The target is a NUDIX domain-containing protein from Candidatus Bathyarchaeota archaeon.

Target sequence: MKREYPLQPLVGVTVLIINEKEEVLLVKRRNEPGKNLWSLPGGLIELGESIKKTAEREVKEETGLKIKVRKLLDTLDVIVKDKSNKIRFHYVLIVFLASLIGGQLKLSNEHYAIKWVSIKKAETYKLTKTCRRILRKFKKLNS

Starting minibinder sequence: NIITEEEEEQEEMLEYYLEVIKYIMKYNKKSGNPEKIRKLLKVVVKAYLNFLYEDEDDYDDDDEDEEEDEESLMDTMLELVKEQ

A model of the two together, with the target as the first chain:
């Protein structure tokens, strides 16, 4: 399935993972869209896979962590156009809130860096627009 | 945690802009006009954002969420100053 200049929107999950220290897990993206920006772990659904299973699988593969999905936080559109106004990327993202239940943090080849960041400080990072929006919504709901 | 030189520079610049905000808030405590102080804080927050994204040659003059993101970042930075 082609991710760049697709024939149709692609569906993925994005996971806001919070640990007991009130830290969120951020990953620095290696690939477009949002290359070199901090974002949340996630990935595309696979045929026959539920969105909850996708979240658990992608987080384990990308970060080494085991999570428990707690609630659906949001659904978002990510639409990125090129200079000719052609759709370069189009994702529908299912946003989950999840808690950490185990695993050992590892850096995958999908990311340049991975870091636990205090939720109070996370918005000071060079975030993708999607990540910034998710963090803003989470803070409003929990303030 | 794996930290790069870029991340160290970003942390130093964050601390610099937090110090600027701290001085602006100190000035407001004595004699400042709240509206003028808010405008000054917005300038500082925008300057920090410009630093963060200065190497990103993006099309994103998308105005839909920009003000909300700036206000949320301003609140975040103010809270960080208060905790220091």
């Amino acid at each position: 399935m082609k991710r760049e200049y697709p024939l149709q929107p692609l569906v993925g999950v994005t996971v806001l993972i919070i640990n007991e220290k009130e830290e969120v897990l951020l990953v620095k993206r290696r690939n477009e869209p949002g290359k070199n920006l901090w974002s949340l772990p996630g990935g595309l659904i696979e045929l026959g896979e539920s969105i909850k299973k996708t979240a658990e699988r992608e987080v384990k593969e990308e970060t080494g962590l085991k999570i428990k999905v707690r609630k659906l936080l949001d659904t978002l559109d990510v639409i990125v156009k090129d200079k000719s106004n052609k759709i370069r990327f189009h994702y529908v993202l299912i946003v989950f809130l999840a808690s950490l239940i185990g695993g050992q943090l590892k850096l995958s080849n999908e990311h340049y860096a991975i870091k636990w960041v205090s939720i109070k400080k996370a918005e000071t990072y060079k975030l993708t627009k999607t990540c910034r929006r998710i963090l803003r919504k989470f803070k409003k709901l929990n303030s | 945690n794996i930290i790069t030189e870029e991340e160290e520079e970003q942390e130093e610049m964050l601390e610099y802009y937090l110090e600027v905000i701290k001085y602006i808030m100190k000035y407001n405590k004595k004699s400042g006009n709240p509206e003028k102080i808010r405008k000054l804080l917005k300038v500082v927050v925008k300057a920090y954002l410009n630093f963060l994204y200065e190497d990103e040659d993006d099309y994103d003059d998308d105005d839909e969420d920009e003000e909300e993101d700036e206000e949320s970042l301003m609140d975040t930075m103010l809270e960080l100053v208060k905790e220091q």

Every structure and outcome here was computed, and none was measured.

Round 1 changed the binder's aspartate 69 to arginine. On the third helix, Asp69 had rested against target Arg132 and formed a salt bridge with target Arg136. My guess from the prediction is that this weakened binding. Arg69 still touched Arg132, but now brought a positive charge close to it. Repulsion, perhaps together with the extra bulk, was the likely cost, and the starting sequence remained the working design.

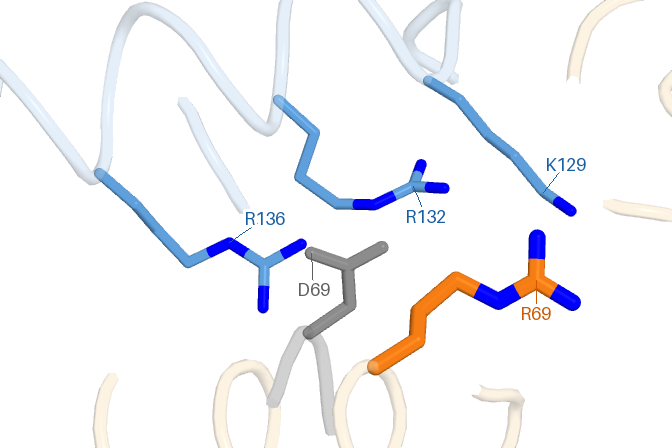
Aspartate 69 to arginine, with the old side chain in gray, the new one in orange, and target Lys129, Arg132 and Arg136 in blue. Dashes in these pictures mark polar contacts in a single prediction; the text counts only contacts that most of the models share.

Round 2 took tyrosine 48 to leucine in the binder's second helix. Tyr48 had packed against target Thr124 and hydrogen bonded to its backbone. This went down as a predicted regression from the working design. Leu48 held no lasting contact, and the binder shifted, losing among other things the packing of its Leu52 against target Lys126. Leucine is shorter and has no hydroxyl, so I infer that the tyrosine's reach and hydrogen bond helped fix the binder's position.

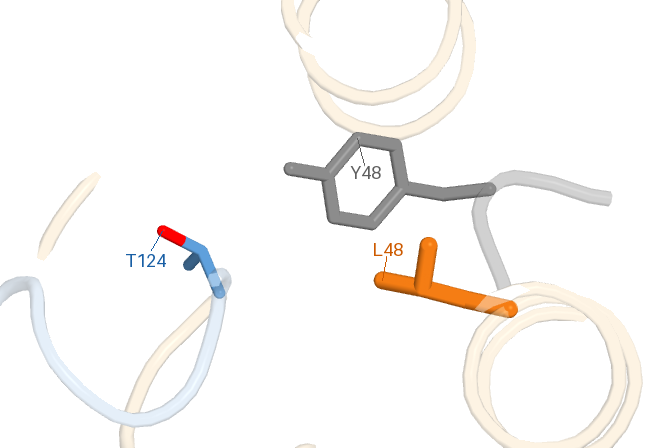
Tyrosine 48 to leucine, shown with target Thr124.

Round 3 combined isoleucine 2 to leucine with leucine 52 to tyrosine. Binder Ile2, at the start of the first helix, had only grazed target Leu107, Ala113 and Ile114, while Leu52 on the second helix had packed against target Lys126 and made a backbone hydrogen bond to it. Going by the prediction, the pair probably impaired binding severely. No reliable placement of the binder emerged, so there were no new contacts to interpret. I suspect the large ring fitted poorly at position 52, but neither substitution was tested alone.

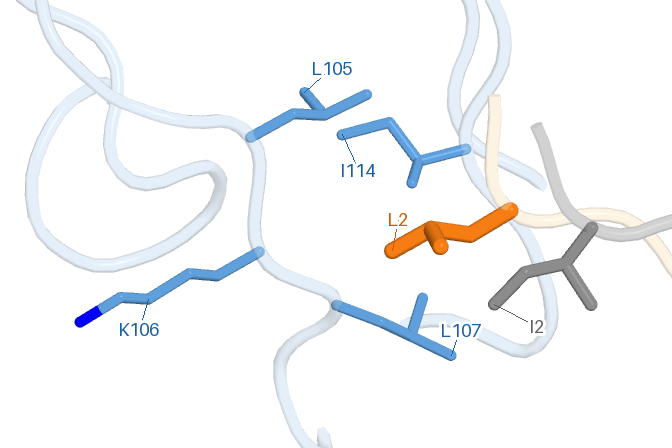
Isoleucine 2 to leucine, shown with target Leu105, Lys106, Leu107 and Ile114.

Round 4 changed isoleucine 2 to asparagine, replacing that same lightly touching binder side chain with a polar one. In summary, it was a predicted improvement, and Asn2 joined the working design. Asn2 had no steady partner, but binder Ile3 now lay against target Tyr112, while binder Glu7 left target Trp38. A polar residue may have let the end of the helix settle differently, though the contacts gave no direct explanation.

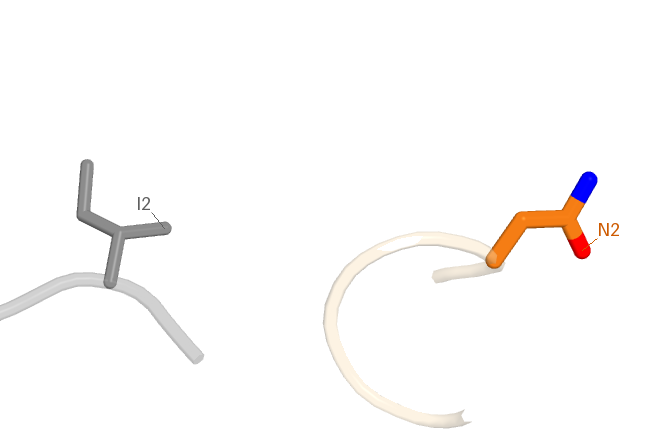
Isoleucine 2 to asparagine, with the old binder laid onto the new pose and no target residue close enough to draw.

Round 5 paired aspartate 62 to glutamate with leucine 73 to asparagine. Binder Asp62, in the loop before the third helix, had brushed target Lys129, and Leu73 within that helix had packed against target Glu123 and Thr124. The pair seemed to diminish predicted affinity sharply. Neither new residue kept a stable contact, and the binder adopted a different pose. Losing the leucine's nonpolar packing looked the likelier cause, although the two effects were not separated.

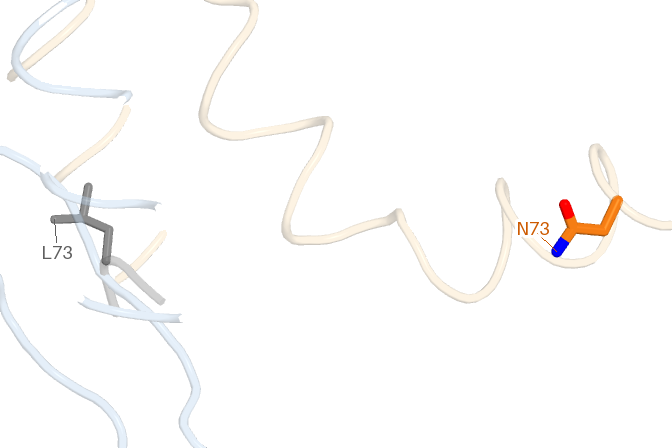
Leucine 73 to asparagine, with the old binder laid onto the new pose and no target residue near enough to show.

Round 6 tried tyrosine 59 to tryptophan and serine 72 to isoleucine. In the binder's loop, Tyr59 had only just reached target Lys129. On the third helix, Ser72 had hydrogen bonded to target Glu123 and touched target Arg136. My reading of the prediction is that binding weakened greatly. Trp59 packed against Lys129 and Ile72 against Glu123 and Arg136, but the serine's hydrogen bond was gone and binder Leu73 lost touch with Glu123. A branched nonpolar side chain may have suited that charged spot poorly, though the tryptophan could have shared the blame.

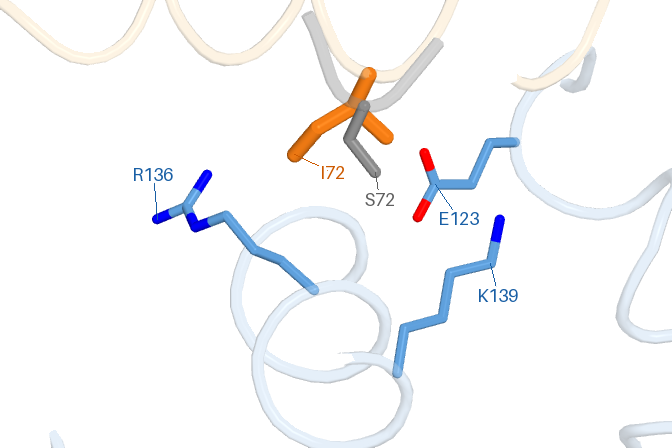
Serine 72 to isoleucine, shown with target Glu123, Arg136 and Lys139.

Round 7 changed isoleucine 3 to valine and aspartate 62 to phenylalanine. Binder Ile3 had rested on target Tyr112, and Asp62 had skimmed target Lys129. The computed result was essentially no change from the working design, so neither was kept. Val3 touched target Ala113 instead, and Phe62 found no regular partner. Both positions appeared tolerant, which added to my suspicion of the Leu73 substitution in round 5.

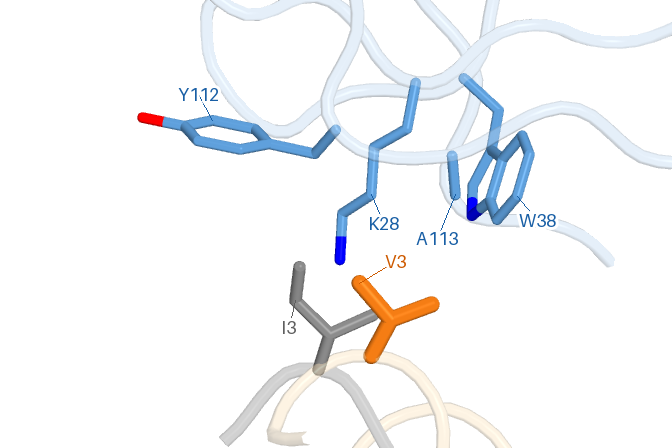
Isoleucine 3 to valine, shown with target Lys28, Trp38, Tyr112 and Ala113.

Round 8 took glutamate 56 to glutamine in the binder's loop. Glu56 had packed against target Leu37 and Lys126, forming a salt bridge with the lysine. This probably made no real difference to predicted binding, and it was not carried forward. Gln56 hydrogen bonded to the backbone of target Leu127 and Lys129 and packed against Thr128 and Lys129. Those contacts plausibly made up for the lost charge pair.

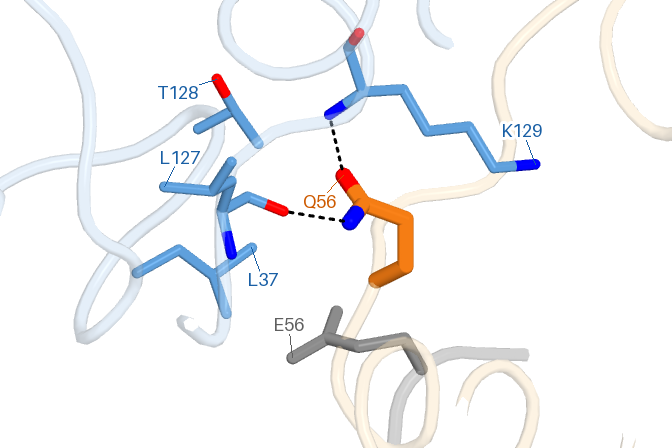
Glutamate 56 to glutamine, with the old binder laid onto the new pose, beside target Leu37, Leu127, Thr128 and Lys129.

Round 9 combined glutamate 68 to lysine with aspartate 69 to alanine. Both acids on the binder's third helix had formed salt bridges with target Arg136. The prediction amounted to a neutral change, and the working design stayed as it was. Lys68 still lay against Arg136 and Ala69 against target Arg132, with both bridges gone. Those bridges were apparently dispensable, so round 1 was better explained by what arginine introduced than by the loss of aspartate.

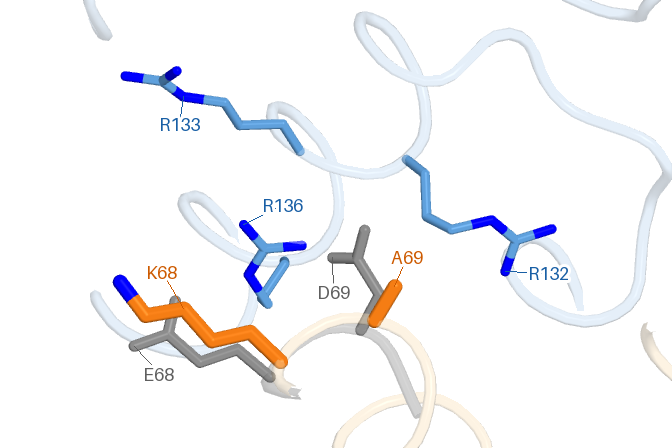
Glutamate 68 to lysine and aspartate 69 to alanine, shown with target Arg132, Arg133 and Arg136.

Round 10 changed leucine 14 to tryptophan on the binder's first helix, where Leu14 had packed against target Thr124. This seemed to cut modelled affinity drastically, and the binder could no longer be placed with confidence. Binder Leu14, Tyr48 and Leu73 had all converged on that threonine, so there may have been no room for an indole ring.

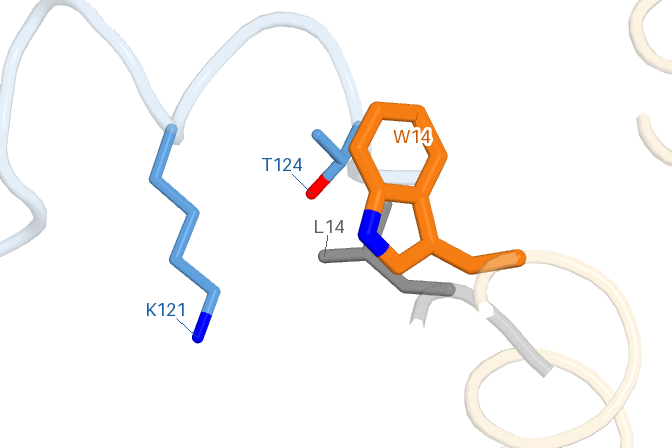
Leucine 14 to tryptophan, shown with target Lys121 and Thr124.

Round 11 paired glutamate 11 to aspartate with aspartate 61 to leucine. Binder Glu11, on the first helix, had formed a salt bridge with target Lys121, whereas Asp61 in the loop had no consistent contact. My guess, following the prediction, is that the pair strengthened binding, and both entered the working design. The shorter Asp11 lost the bridge, and Leu61 only grazed target Lys129. However, binder Tyr59 now packed against target Leu37 and Thr128 and hydrogen bonded to the backbone of target Leu127. The benefit may therefore have come indirectly, through a better seated loop.

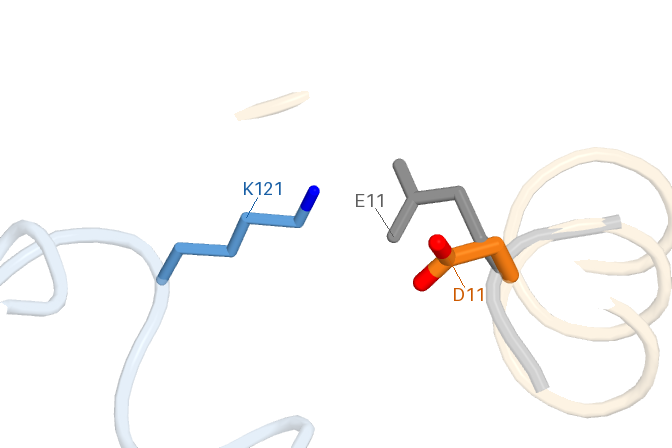
Glutamate 11 to aspartate, shown with target Lys121.

Round 12 took threonine 76 to serine on the binder's third helix. Thr76 had hydrogen bonded to target Glu123 and Lys139 and packed against the glutamate. It registered as no predicted change from the working design and was not kept. Ser76 preserved both hydrogen bonds without the packing, and binder Leu80 gained contact with target Lys120. The hydroxyl appeared to matter more than the methyl group.

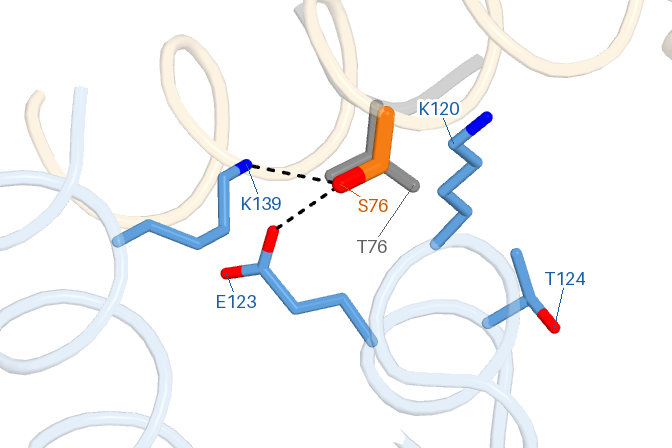
Threonine 76 to serine, shown with target Lys120, Glu123, Thr124 and Lys139.

Round 13 changed leucine 52 to methionine. Binder Leu52 had held target Lys126 through packing and a backbone hydrogen bond. On the computed evidence, this probably impaired binding. Met52 kept the packing but not the hydrogen bond, and binder Glu6 lost its salt bridge to Lys126, although binder Glu7 gained one to target Lys115. Leucine's compact, branched shape may have positioned the backbone best, which would also fit the result with tyrosine in round 3.

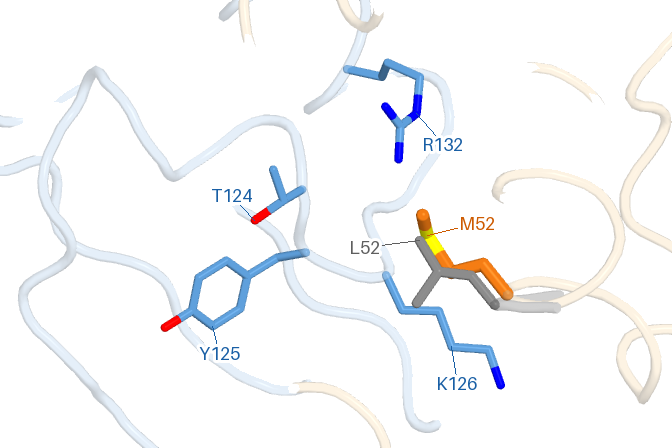
Leucine 52 to methionine, shown with target Thr124, Tyr125, Lys126 and Arg132.

Round 14 tried aspartate 63 to glutamate and aspartate 69 to tryptophan. In the working design's loop, Asp63 had packed against target Lys129 and formed a salt bridge with it, while Asp69 had engaged target Arg132 and Arg136. Overall, this was a large predicted setback. Glu63 lost its hold and Trp69 kept only the packing against Arg132. Binder Tyr53 and Tyr59 also lost their hydrogen bonds to target Arg132 and Leu127, respectively. Poor tolerance of bulk at position 69 would fit arginine, alanine and tryptophan alike, but lengthening residue 63 may have contributed.

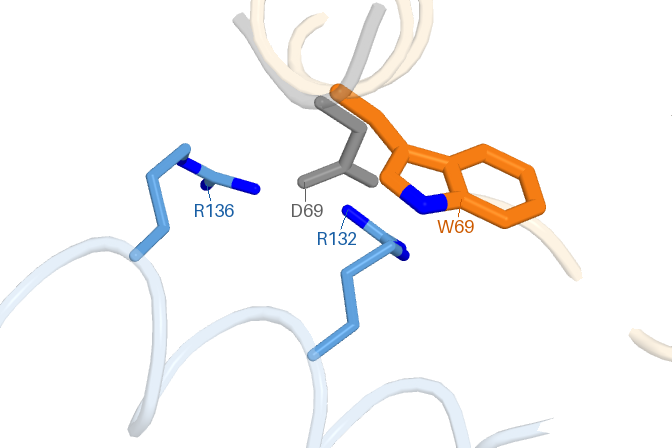
Aspartate 69 to tryptophan, shown with target Arg132 and Arg136.

Round 15 combined aspartate 11 to glutamate with threonine 76 to serine. Binder Asp11 had lacked a steady partner, and Thr76 had bonded to target Glu123 and Lys139. The pair seemed to leave predicted affinity intact and was not adopted. Glu11 regained the bridge to target Lys121, and Ser76 kept both hydrogen bonds and touched target Lys120, while binder Tyr59 lost its bond to target Leu127. Since serine alone had also been neutral, this hinted that Leu61 mattered more than Asp11 in round 11, and that the Tyr59 hydrogen bond was not the whole explanation.

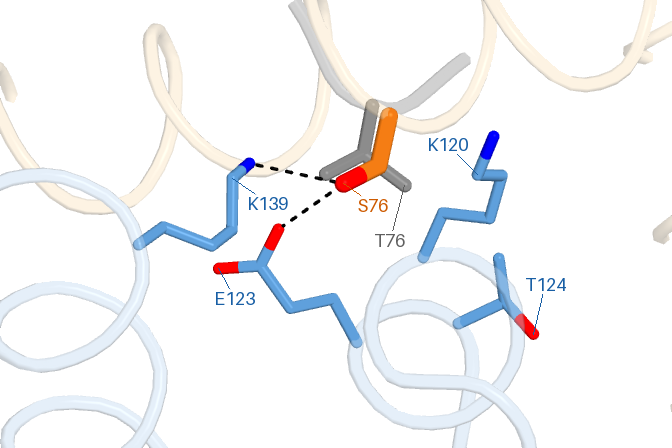
Threonine 76 to serine, with target Lys120, Glu123, Thr124 and Lys139 drawn alongside.

Round 16 changed tyrosine 53 to isoleucine and aspartate 63 to serine. On the binder's second helix, Tyr53 had packed against target Leu37 and Lys126 and hydrogen bonded to target Arg132 and the Leu127 backbone. Binder Asp63 had paired with target Lys129. I take the prediction to mean that binding weakened. Ile53 hardly reached Arg132, Ser63 had no lasting contact, and the binder shifted, costing its Tyr48 and Leu52 some of their contacts too. Losing the tyrosine's ring and hydroxyl was a plausible cause, but could not be separated from losing the loop's salt bridge.

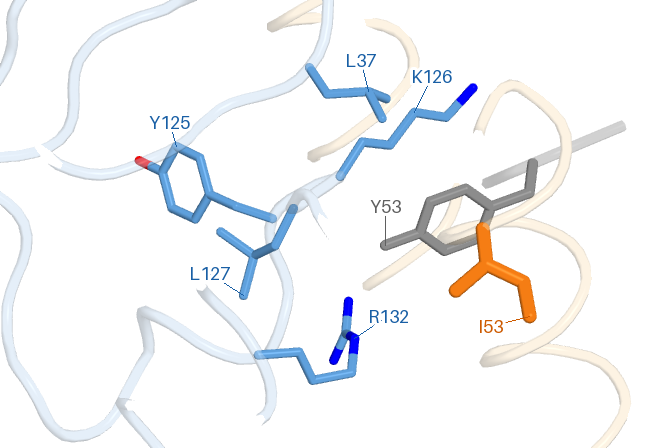
Tyrosine 53 to isoleucine, shown with target Leu37, Tyr125, Lys126, Leu127 and Arg132.

Round 17 took lysine 29 to glutamate on the binder's first helix, where Lys29 had made no regular contact with the target. This came out as no predicted change from the working design and was not kept. Glu29 made none either, so the charge reversal presumably lay too far from the interface to matter.

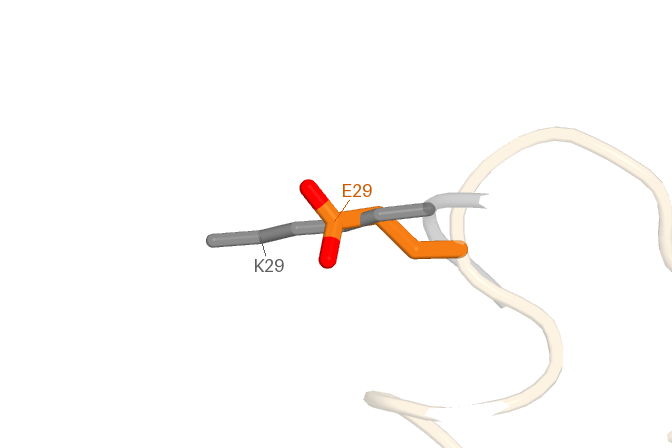
Lysine 29 to glutamate, with no target residue close enough to draw.

The best design overall came from round 11 and carried isoleucine 2 to asparagine, glutamate 11 to aspartate and aspartate 61 to leucine. It was predicted to be far better than the start, with a confidently modelled interface.

Final sequence: NNITEEEEEQDEMLEYYLEVIKYIMKYNKKSGNPEKIRKLLKVVVKAYLNFLYEDEDDYDLDDEDEEEDEESLMDTMLELVKEQ

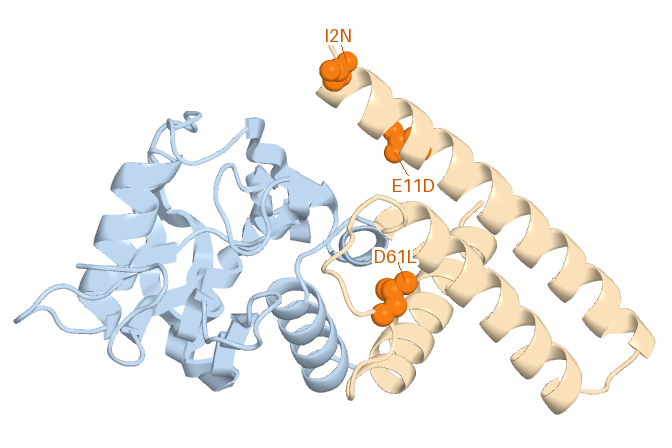
The whole final complex, with the target in pale blue, the binder in pale orange and the side chains that differ from the start as orange spheres.

The predictions favored a binder that fitted closely along target Glu123 to Lys129. The clearest preferences were binder Leu14 and Tyr48 against target Thr124, and binder Leu52 against target Lys126. Paired substitutions suggested, less firmly, keeping the binder's tyrosine at 53, aspartate at 63, small polar serine at 72 and nonpolar leucine at 73. Either threonine or serine supplied the hydroxyl at 76. Asparagine at 2 and a loop carrying Leu61, with Tyr59 lying against the target, were also favored, apparently through their effects on neighboring contacts.

Although this target surface is rich in lysine and arginine, the salt bridges from binder positions 11, 56, 68 and 69 could be given up at little predicted cost. What the predictions argued against was bulk at binder position 14, a large or positive side chain at 69, reshaping Leu52, and removing the tyrosines at 48 and 53 that hydrogen bonded to the target's backbone.